The target is the bacterial thiamine biosynthesis protein ThiS.

Target sequence: MVKINGKDFDVSGKTIAEYLTEANYNLKYIAVERNGEIVTKGQYASTVLADGDTVNIVSFVGGG

Starting nanobody sequence: QVQLVESGGGLVQPGGSLRLSCAASGFSLSDYRVIVVGWFRQAPGQGLEAVAAIDGYGGSLYYADSVKGRFTISRDNSKNTLYLQMNSLRAEDTAVYYCAAVLADPYDPDDFDDYWGQGTLVTVSS

Here is the predicted structure of the unmutated complex.
């Protein structure tokens, strides 16, 4: 299980890029942190989610 | 080479004010490739939080509900510097504050990179 924004997901083995696409995020207006460290956009496709990972995805556009 | 350097952090009492600066080099904050520039924070033991953001034209895109009415994002193009004016500070504002920019690739407008500063610590305590 991977904890994403406080909820558990069965997404171990997926890349961050794959998860973000499936969850329909607008990639240019988010920031991603994995296990306390920022994951840059250039790293999304090469960062594989593993059991025990904690991921925070923050949006910085929209309604406000 | 893109670089963002934050400054202005420190210790301040509740109710106080502080102004953070983010000096950009290697690109202009008004460059057409700039999608977003903004401020993020990470409190001790907490996840990353978006604080405020503007687009490449200086239009406000975002303020977190927790900071609305207290924080103001702005920029000075002549100094190539982004600012965060923080008023009426509270203990929950204690965090490392990061400046970040999202830039489009000049050769592929659907390809984006983000760049981050090293952070500046703000401590709000009596």
């Amino acid at each position: 299980m991977v904890k994403i924004n406080g909820k558990d997901f069965d997404v171990s083995g997926k890349t961050i890029a794959e998860y973000l696409t499936e969850a329909n995020y607008n990639l240019k207006y988010i920031a991603v942190e994995r296990n306390g460290e920022i994951v840059t956009k250039g790293q999304y496709a090469s960062t594989v989610l593993a059991d025990g990972d904690t991921v925070n995805i923050v949006s910085f556009v929209g309604g406000g | 080479q893109v670089q963002l350097v934050e400054s202005g952090g420190g210790l301040v009492q509740p109710g106080g004010s502080l102004r953070l600066s983010c000096a950009a080099s290697g690109f202009s904050l008004s460059d057409y490739r700039v999608i977003v520039v903004g401020w993020f924070r990470q409190a001790p033991g907490q996840g990353l939080e978006a604080v405020a953001a503007i687009d490449g034209y200086g239009g406000s895109l975002y303020y977190a509900d927790s900071v609305k009415g207290r924080f103001t994002i702005s920029r000075d193009n002549s100094k190539n510097t982004l600012y965060l004016q923080m008023n009426s500070l509270r203990a929950e504002d204690t965090a490392v504050y990061y400046c970040a920019a999202v830039l489009a690739d000049p050769y592929d407008p659907d390809d984006f990179d983000d760049y981050w500063g090293q952070g500046t610590l703000v401590t709000v305590s009596s």

All structures here are predictions, and every change in binding is computed from them rather than measured.

## Candidate 1: V36K/L61T/V102D/D114Y

With V36K/L61T/V102D/D114Y, predicted affinity is far lower than for the starting nanobody. Originally, binder V36 and L61 rest on target F60 and V61, respectively, while binder V102 and D114 meet target K41. The mutant cannot be placed reliably on ThiS, so no single mutation can be blamed.

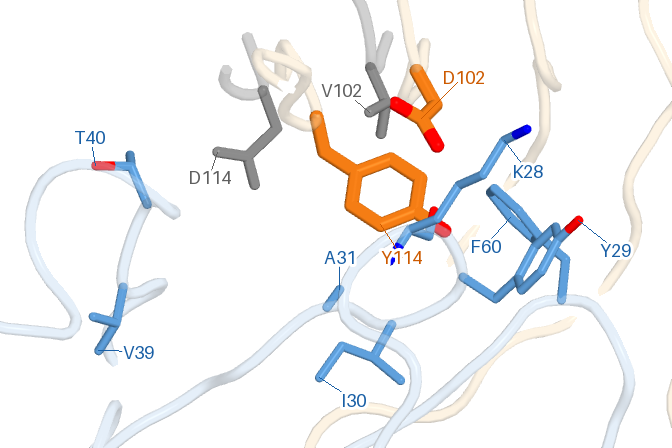
D114Y and V102D, with old side chains in gray and new ones in orange, are shown with target K28, T40 and F60 in blue. Only one of the repeated predictions is pictured each time, with dashes for its possible hydrogen bonds; the discussion ignores those that don't recur across predictions.

## Candidate 2: F112V

F112V, in CDR3, is predicted to improve binding and gives the current lead. Phenylalanine touches target K28, whereas valine also reaches L27 and K41. Binder D110 gains a salt bridge to target K28, and binder D113 and L61 gain hydrogen bonds to the target backbone. The smaller side chain may let the loop settle closer.

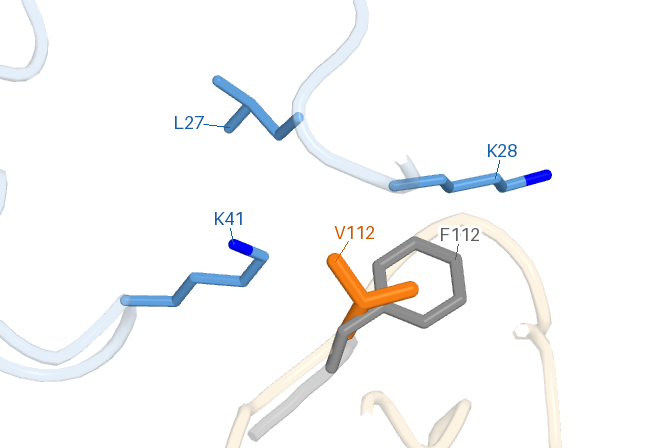
F112V is shown with target L27, K28 and K41.

## Candidate 3: D113W

D113W leaves predicted affinity about the same and is not kept. This CDR3 residue trades a hydrogen bond to the backbone of target G42 for packing against it. Binder V36 gains contact with target Y29, while binder D114 loses a salt bridge to target K41, so gains and losses may cancel.

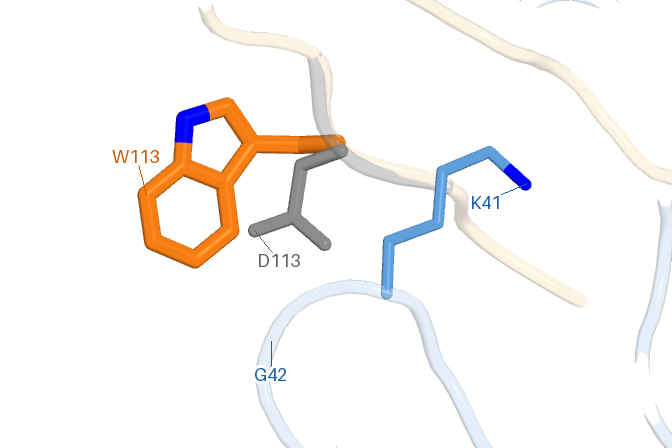
D113W is shown with target K41 and G42.

## Candidate 4: I35L/V112I

I35L/V112I makes little difference to predicted binding, and the current lead stands. Binder I112 touches the same residues as valine. In CDR1, L35 keeps target K28 but gives up Y29, which binder V36 picks up. These conservative changes seem tolerated, even though binder D110 loses its salt bridge.

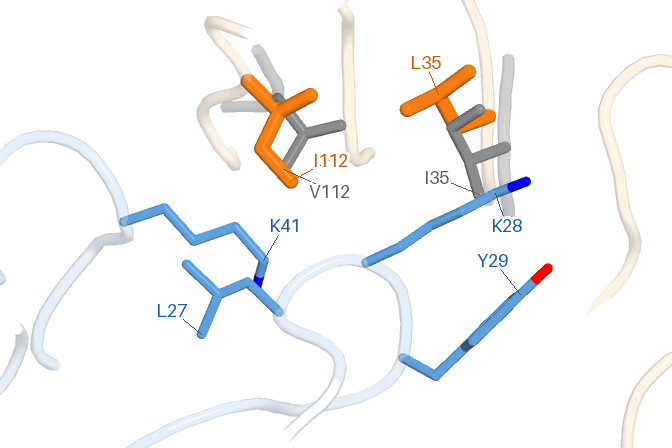
V112I and I35L appear with target L27, K28, Y29 and K41.

## Candidate 5: A53Y

Predicted affinity is essentially unchanged by A53Y, which is set aside. The CDR2 tyrosine keeps alanine's contact with target F60 and adds a hydrogen bond to the backbone of target V61. However, binder A50 and Y62 lose F60, and binder L61 loses its backbone bond to target G62, perhaps offsetting the gain.

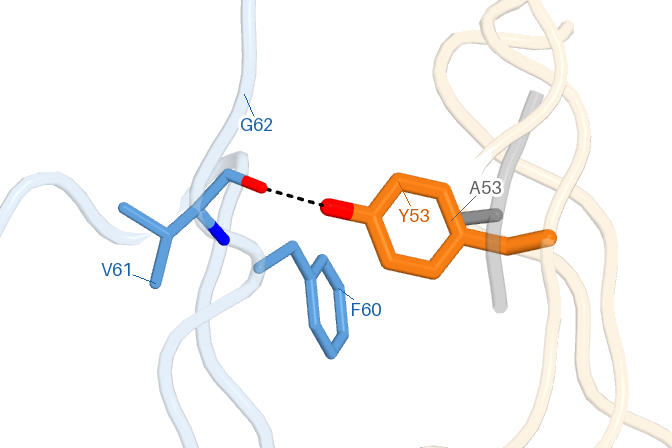
A53Y is shown with target F60, V61 and G62.

## Candidate 6: I35L/L61I/P109N/D114R

I35L/L61I/P109N/D114R gives a much poorer predicted binder, with no dependable model of the complex. In the current lead, D114 lies against target T40 and K41, engaging both the backbone and the charge of that lysine. Arginine would put like charges together, a plausible cause that the accompanying mutations leave unproven.

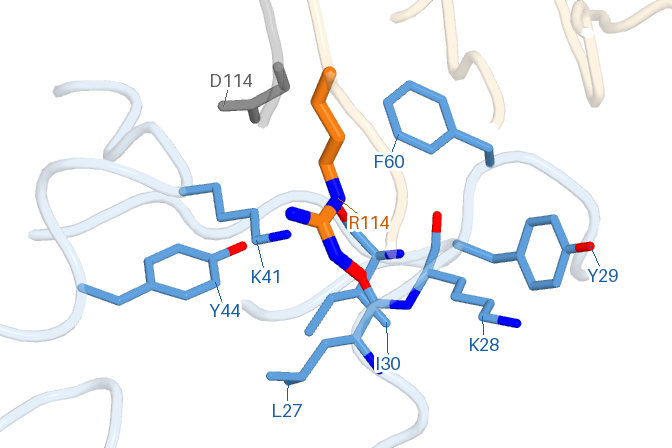
D114R appears with target residues including K28, I30, K41 and Y44.

## Candidate 7: V102D

On its own, V102D is predicted to impair binding. This CDR3 valine leans on target K41, and aspartate forms a salt bridge with it instead. Meanwhile, binder V112 loses target L27, and binder L61 and D113 lose their bonds to the target backbone. The new ion pair may not repay the cost of stripping water from a carboxylate.

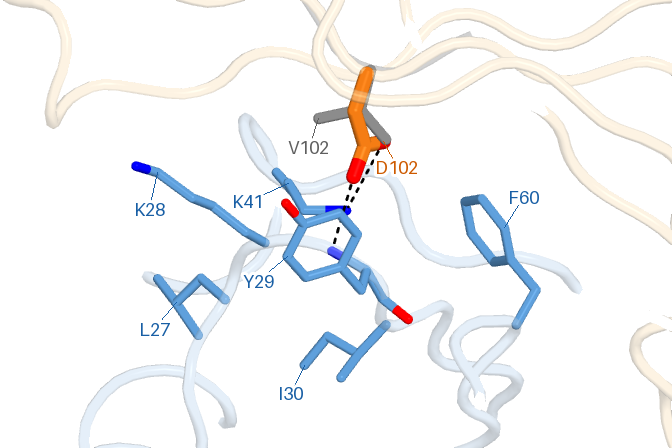
V102D is shown with target residues including K28, K41 and F60.

## Candidate 8: V36I/P109T/V112L/D114Q

For V36I/P109T/V112L/D114Q, predicted affinity is much lower. Binder I36 still meets target F60, but binder L112 loses target L27. Glutamine at 114 gives up aspartate's hold on target T40 and K41 and bonds to the backbone of target I30. Losing the acid may matter most, though its effect is not isolated.

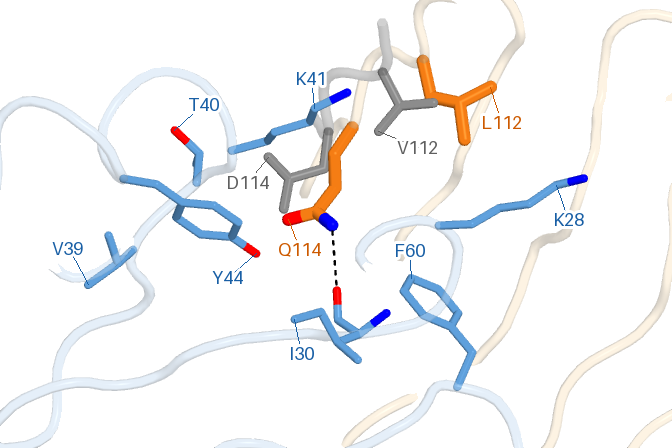
D114Q and V112L appear with target residues including K28, I30, T40 and K41.

## Candidate 9: V37M/L61M

V37M/L61M yields a better predicted binder and joins F112V in the current lead. Direct contacts hardly explain this: binder M37 only grazes target F60, and binder M61 loses the backbone bond to target G62. The benefit may be indirect, since binder A100 and V102 replace A50 and Y62 against target F60, and binder V36 gains target Y29.

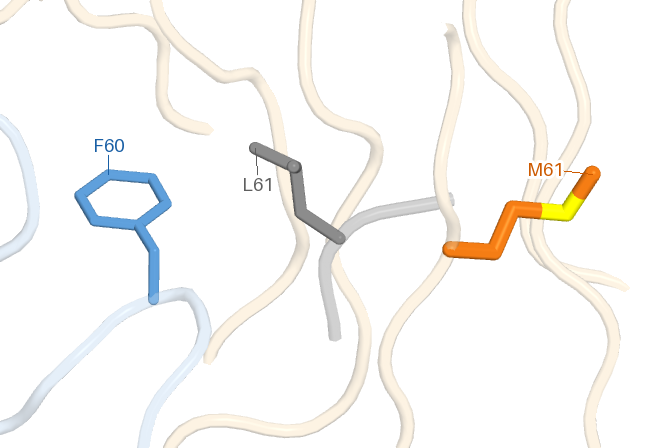
L61M is shown with target F60.

## Candidate 10: L29I/S60R/L103I/D105G

L29I/S60R/L103I/D105G has no appreciable effect on predicted affinity and is not carried forward. These binder positions span all three CDRs, but none makes lasting contact with ThiS before or after mutation, which probably explains their tolerance.

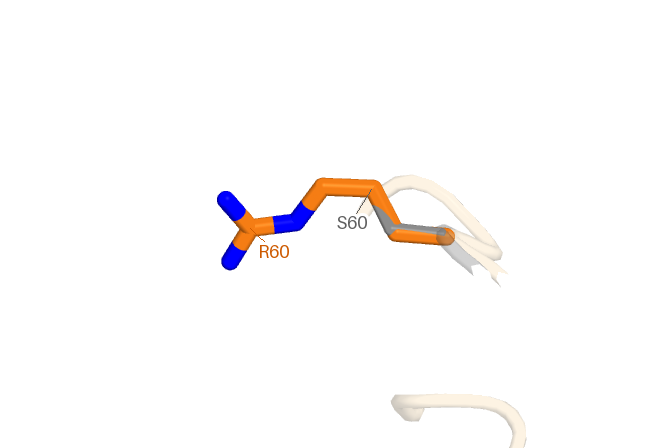
S60R is shown with no target residue near enough to draw.

## Candidate 11: V36M/V112D

V36M/V112D is predicted to impair binding severely. Methionine retains valine's contacts with target Y29 and F60. Aspartate at 112 exchanges packing against target K28 and K41 for a salt bridge to K28, while binder D110 loses its own bridge to that lysine. Nonpolar contact thus seems to be sacrificed merely to relocate an ion pair, although methionine may also contribute.

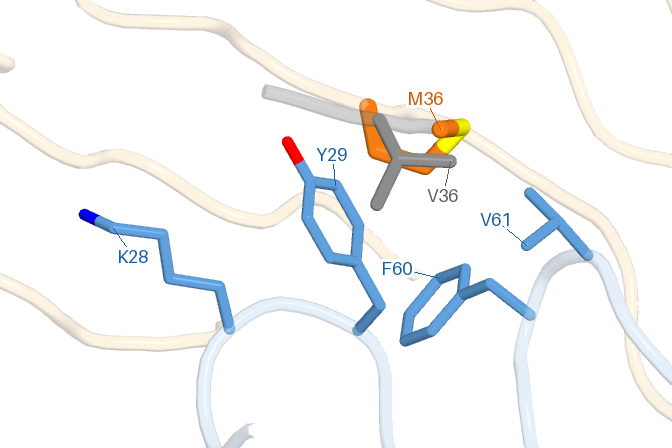
V36M appears with target K28, Y29, F60 and V61.

## Candidate 12: V36F

V36F alone makes a far poorer predicted binder. The ring touches target Y29 and F60, as valine does, but binder A100 and V102 lose F60 while binder A50 regains it. A bulky CDR1 side chain here probably keeps CDR3 from closing against the target ring.

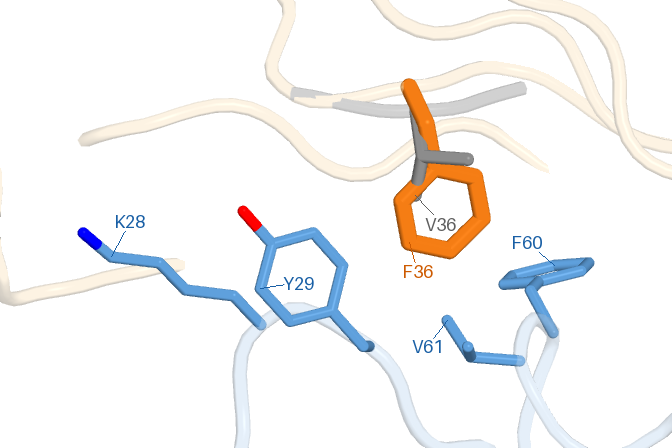
V36F is shown with target K28, Y29, F60 and V61.

## Candidate 13: L29I/V36I/Y57K/G58D

With L29I/V36I/Y57K/G58D, predicted affinity is higher, and all four mutations enter the current lead. Binder I36 keeps target Y29 and F60, Y57K removes a glancing contact with Y29, and binder positions 29 and 58 remain without stable contacts. Isoleucine's extra carbon may improve the fit, but the contacts do not reveal which mutation helps.

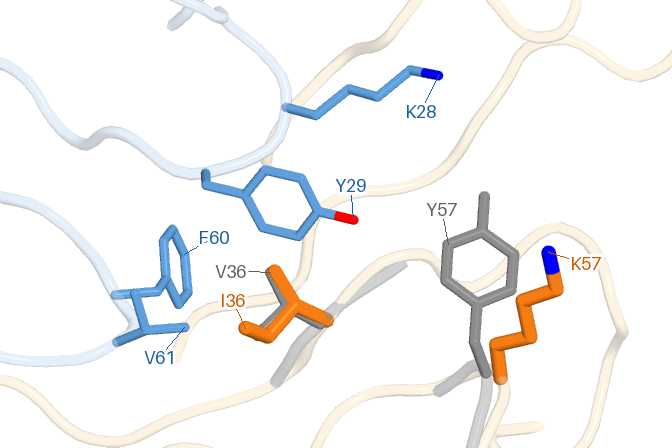
V36I and Y57K appear with target K28, Y29, F60 and V61.

## Candidate 14: I36W

I36W lowers predicted affinity sharply. Tryptophan keeps target Y29 and F60 and even adds a hydrogen bond to the backbone of target K28. Yet binder A100 and V102 lose F60, and V102 also loses K28. The resemblance to V36F strengthens the inference that a large ring here crowds out CDR3.

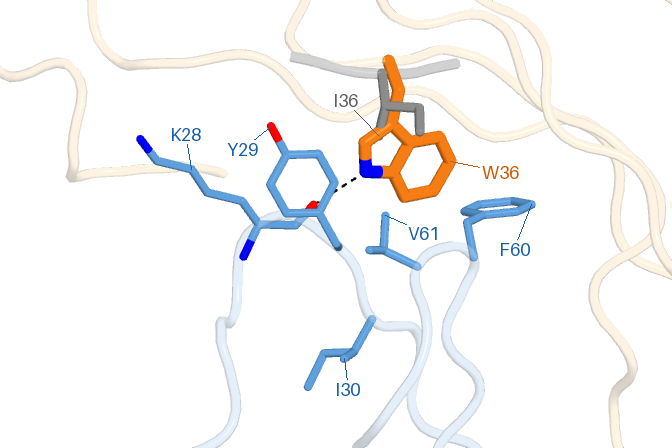
I36W is shown with target residues including K28, Y29 and F60.

## Candidate 15: I36L/G38S/Y62E/D114S

I36L/G38S/Y62E/D114S is predicted to impair binding greatly. Binder L36 loses target Y29, binder E62 lacks tyrosine's packing against target V61, and binder S114 only brushes target T40, K41 and F60. Binder D111 now forms a salt bridge to K41, apparently too little to make up for these scattered losses.

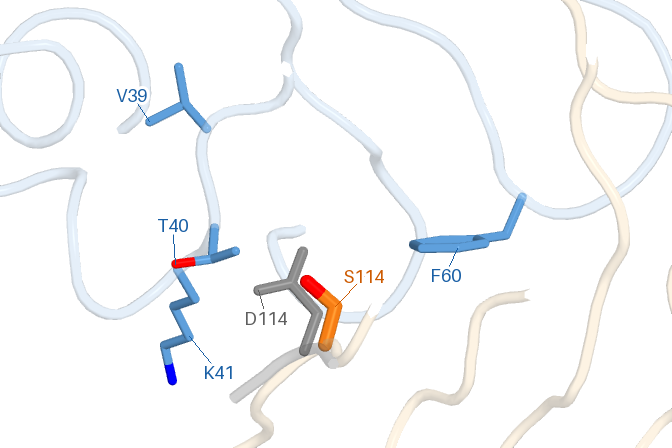
D114S appears with target V39, T40, K41 and F60.

## Candidate 16: V112D

V112D by itself produces a poorer predicted binder. Valine's packing against target L27, K28 and K41 gives way to a salt bridge with K28, and binder D110 and D114 both lose theirs. Lysine has a long hydrocarbon stem as well as a charged tip, and this position seems better suited to nonpolar contact with the stem.

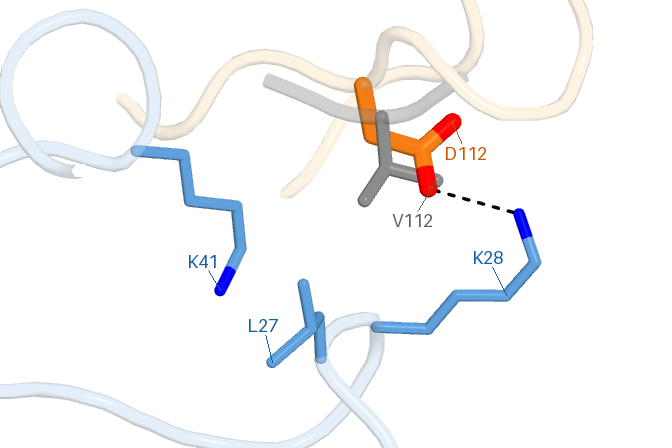
V112D is shown with target L27, K28 and K41.

## Candidate 17: A53E/Y62A/P109E/D114F

After A53E/Y62A/P109E/D114F, predicted affinity is far lower. The nanobody shifts on ThiS, with binder F114 meeting target I30, A31 and F60 in place of T40 and K41. Binder E53 bonds to the backbone of target V61 and G62, but binder L48 loses its hydrogen bond to target E33. The new contacts seem a poor substitute for the original arrangement.

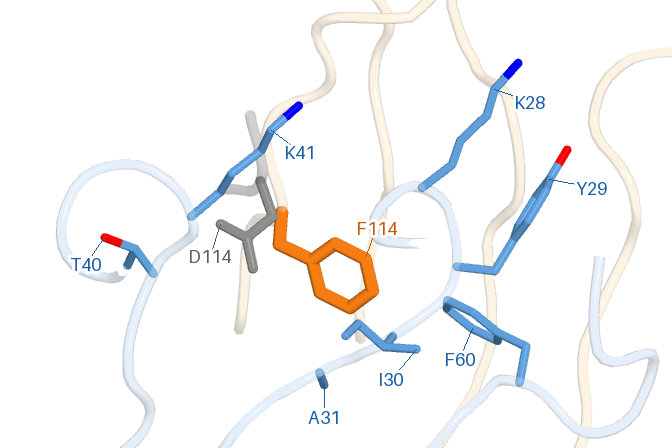
D114F appears with target residues including I30, A31, K41 and F60.

## The final design

Candidate 13 is the best overall and a far better predicted binder than the starting nanobody. It carries L29I/V36I/V37M/Y57K/G58D/L61M/F112V.

Final sequence: QVQLVESGGGLVQPGGSLRLSCAASGFSISDYRVIIMGWFRQAPGQGLEAVAAIDGKDGSMYYADSVKGRFTISRDNSKNTLYLQMNSLRAEDTAVYYCAAVLADPYDPDDVDDYWGQGTLVTVSS

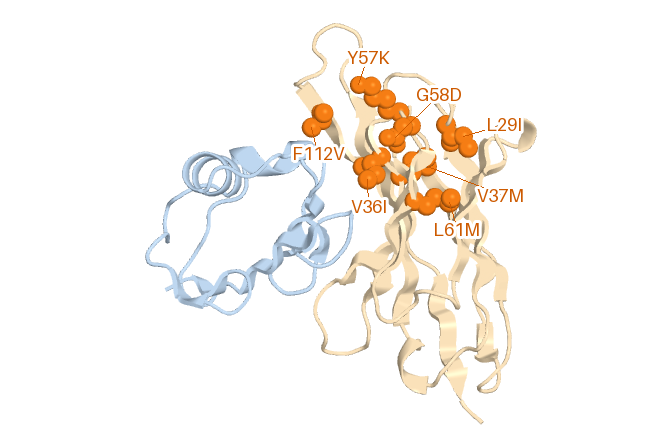
The final complex shows the target in pale blue and the binder in pale orange, with mutated side chains as orange spheres.

## What ThiS wants from a binder

Around target Y29 and F60, the predictions favor compact nonpolar side chains. Binder position 36 does best with valine or isoleucine, apparently leaving room for A100 and V102 to reach the F60 ring. Binder I35, A50, A53 and Y62 extend this packing over target K28, Y29, F60 and V61.

At target K28 and K41, the favored arrangement combines aliphatic packing, from binder V102 and valine or isoleucine at 112, with salt bridges from binder D110 and D114. Every candidate that replaces D114 has much lower predicted affinity, although each also carries other mutations.

The framework contributes too, through contacts untested by mutation. Binder F40, Y98 and W116 together cover target A31, I38, V58 and F60, while binder Q42 and the L48 backbone hydrogen-bond to target E33.

The predictions argue against aromatic bulk at binder position 36, phenylalanine at 112, and aspartate at 102 or 112. On this surface they favor preserving close packing over adding a hydrogen bond or salt bridge at its expense.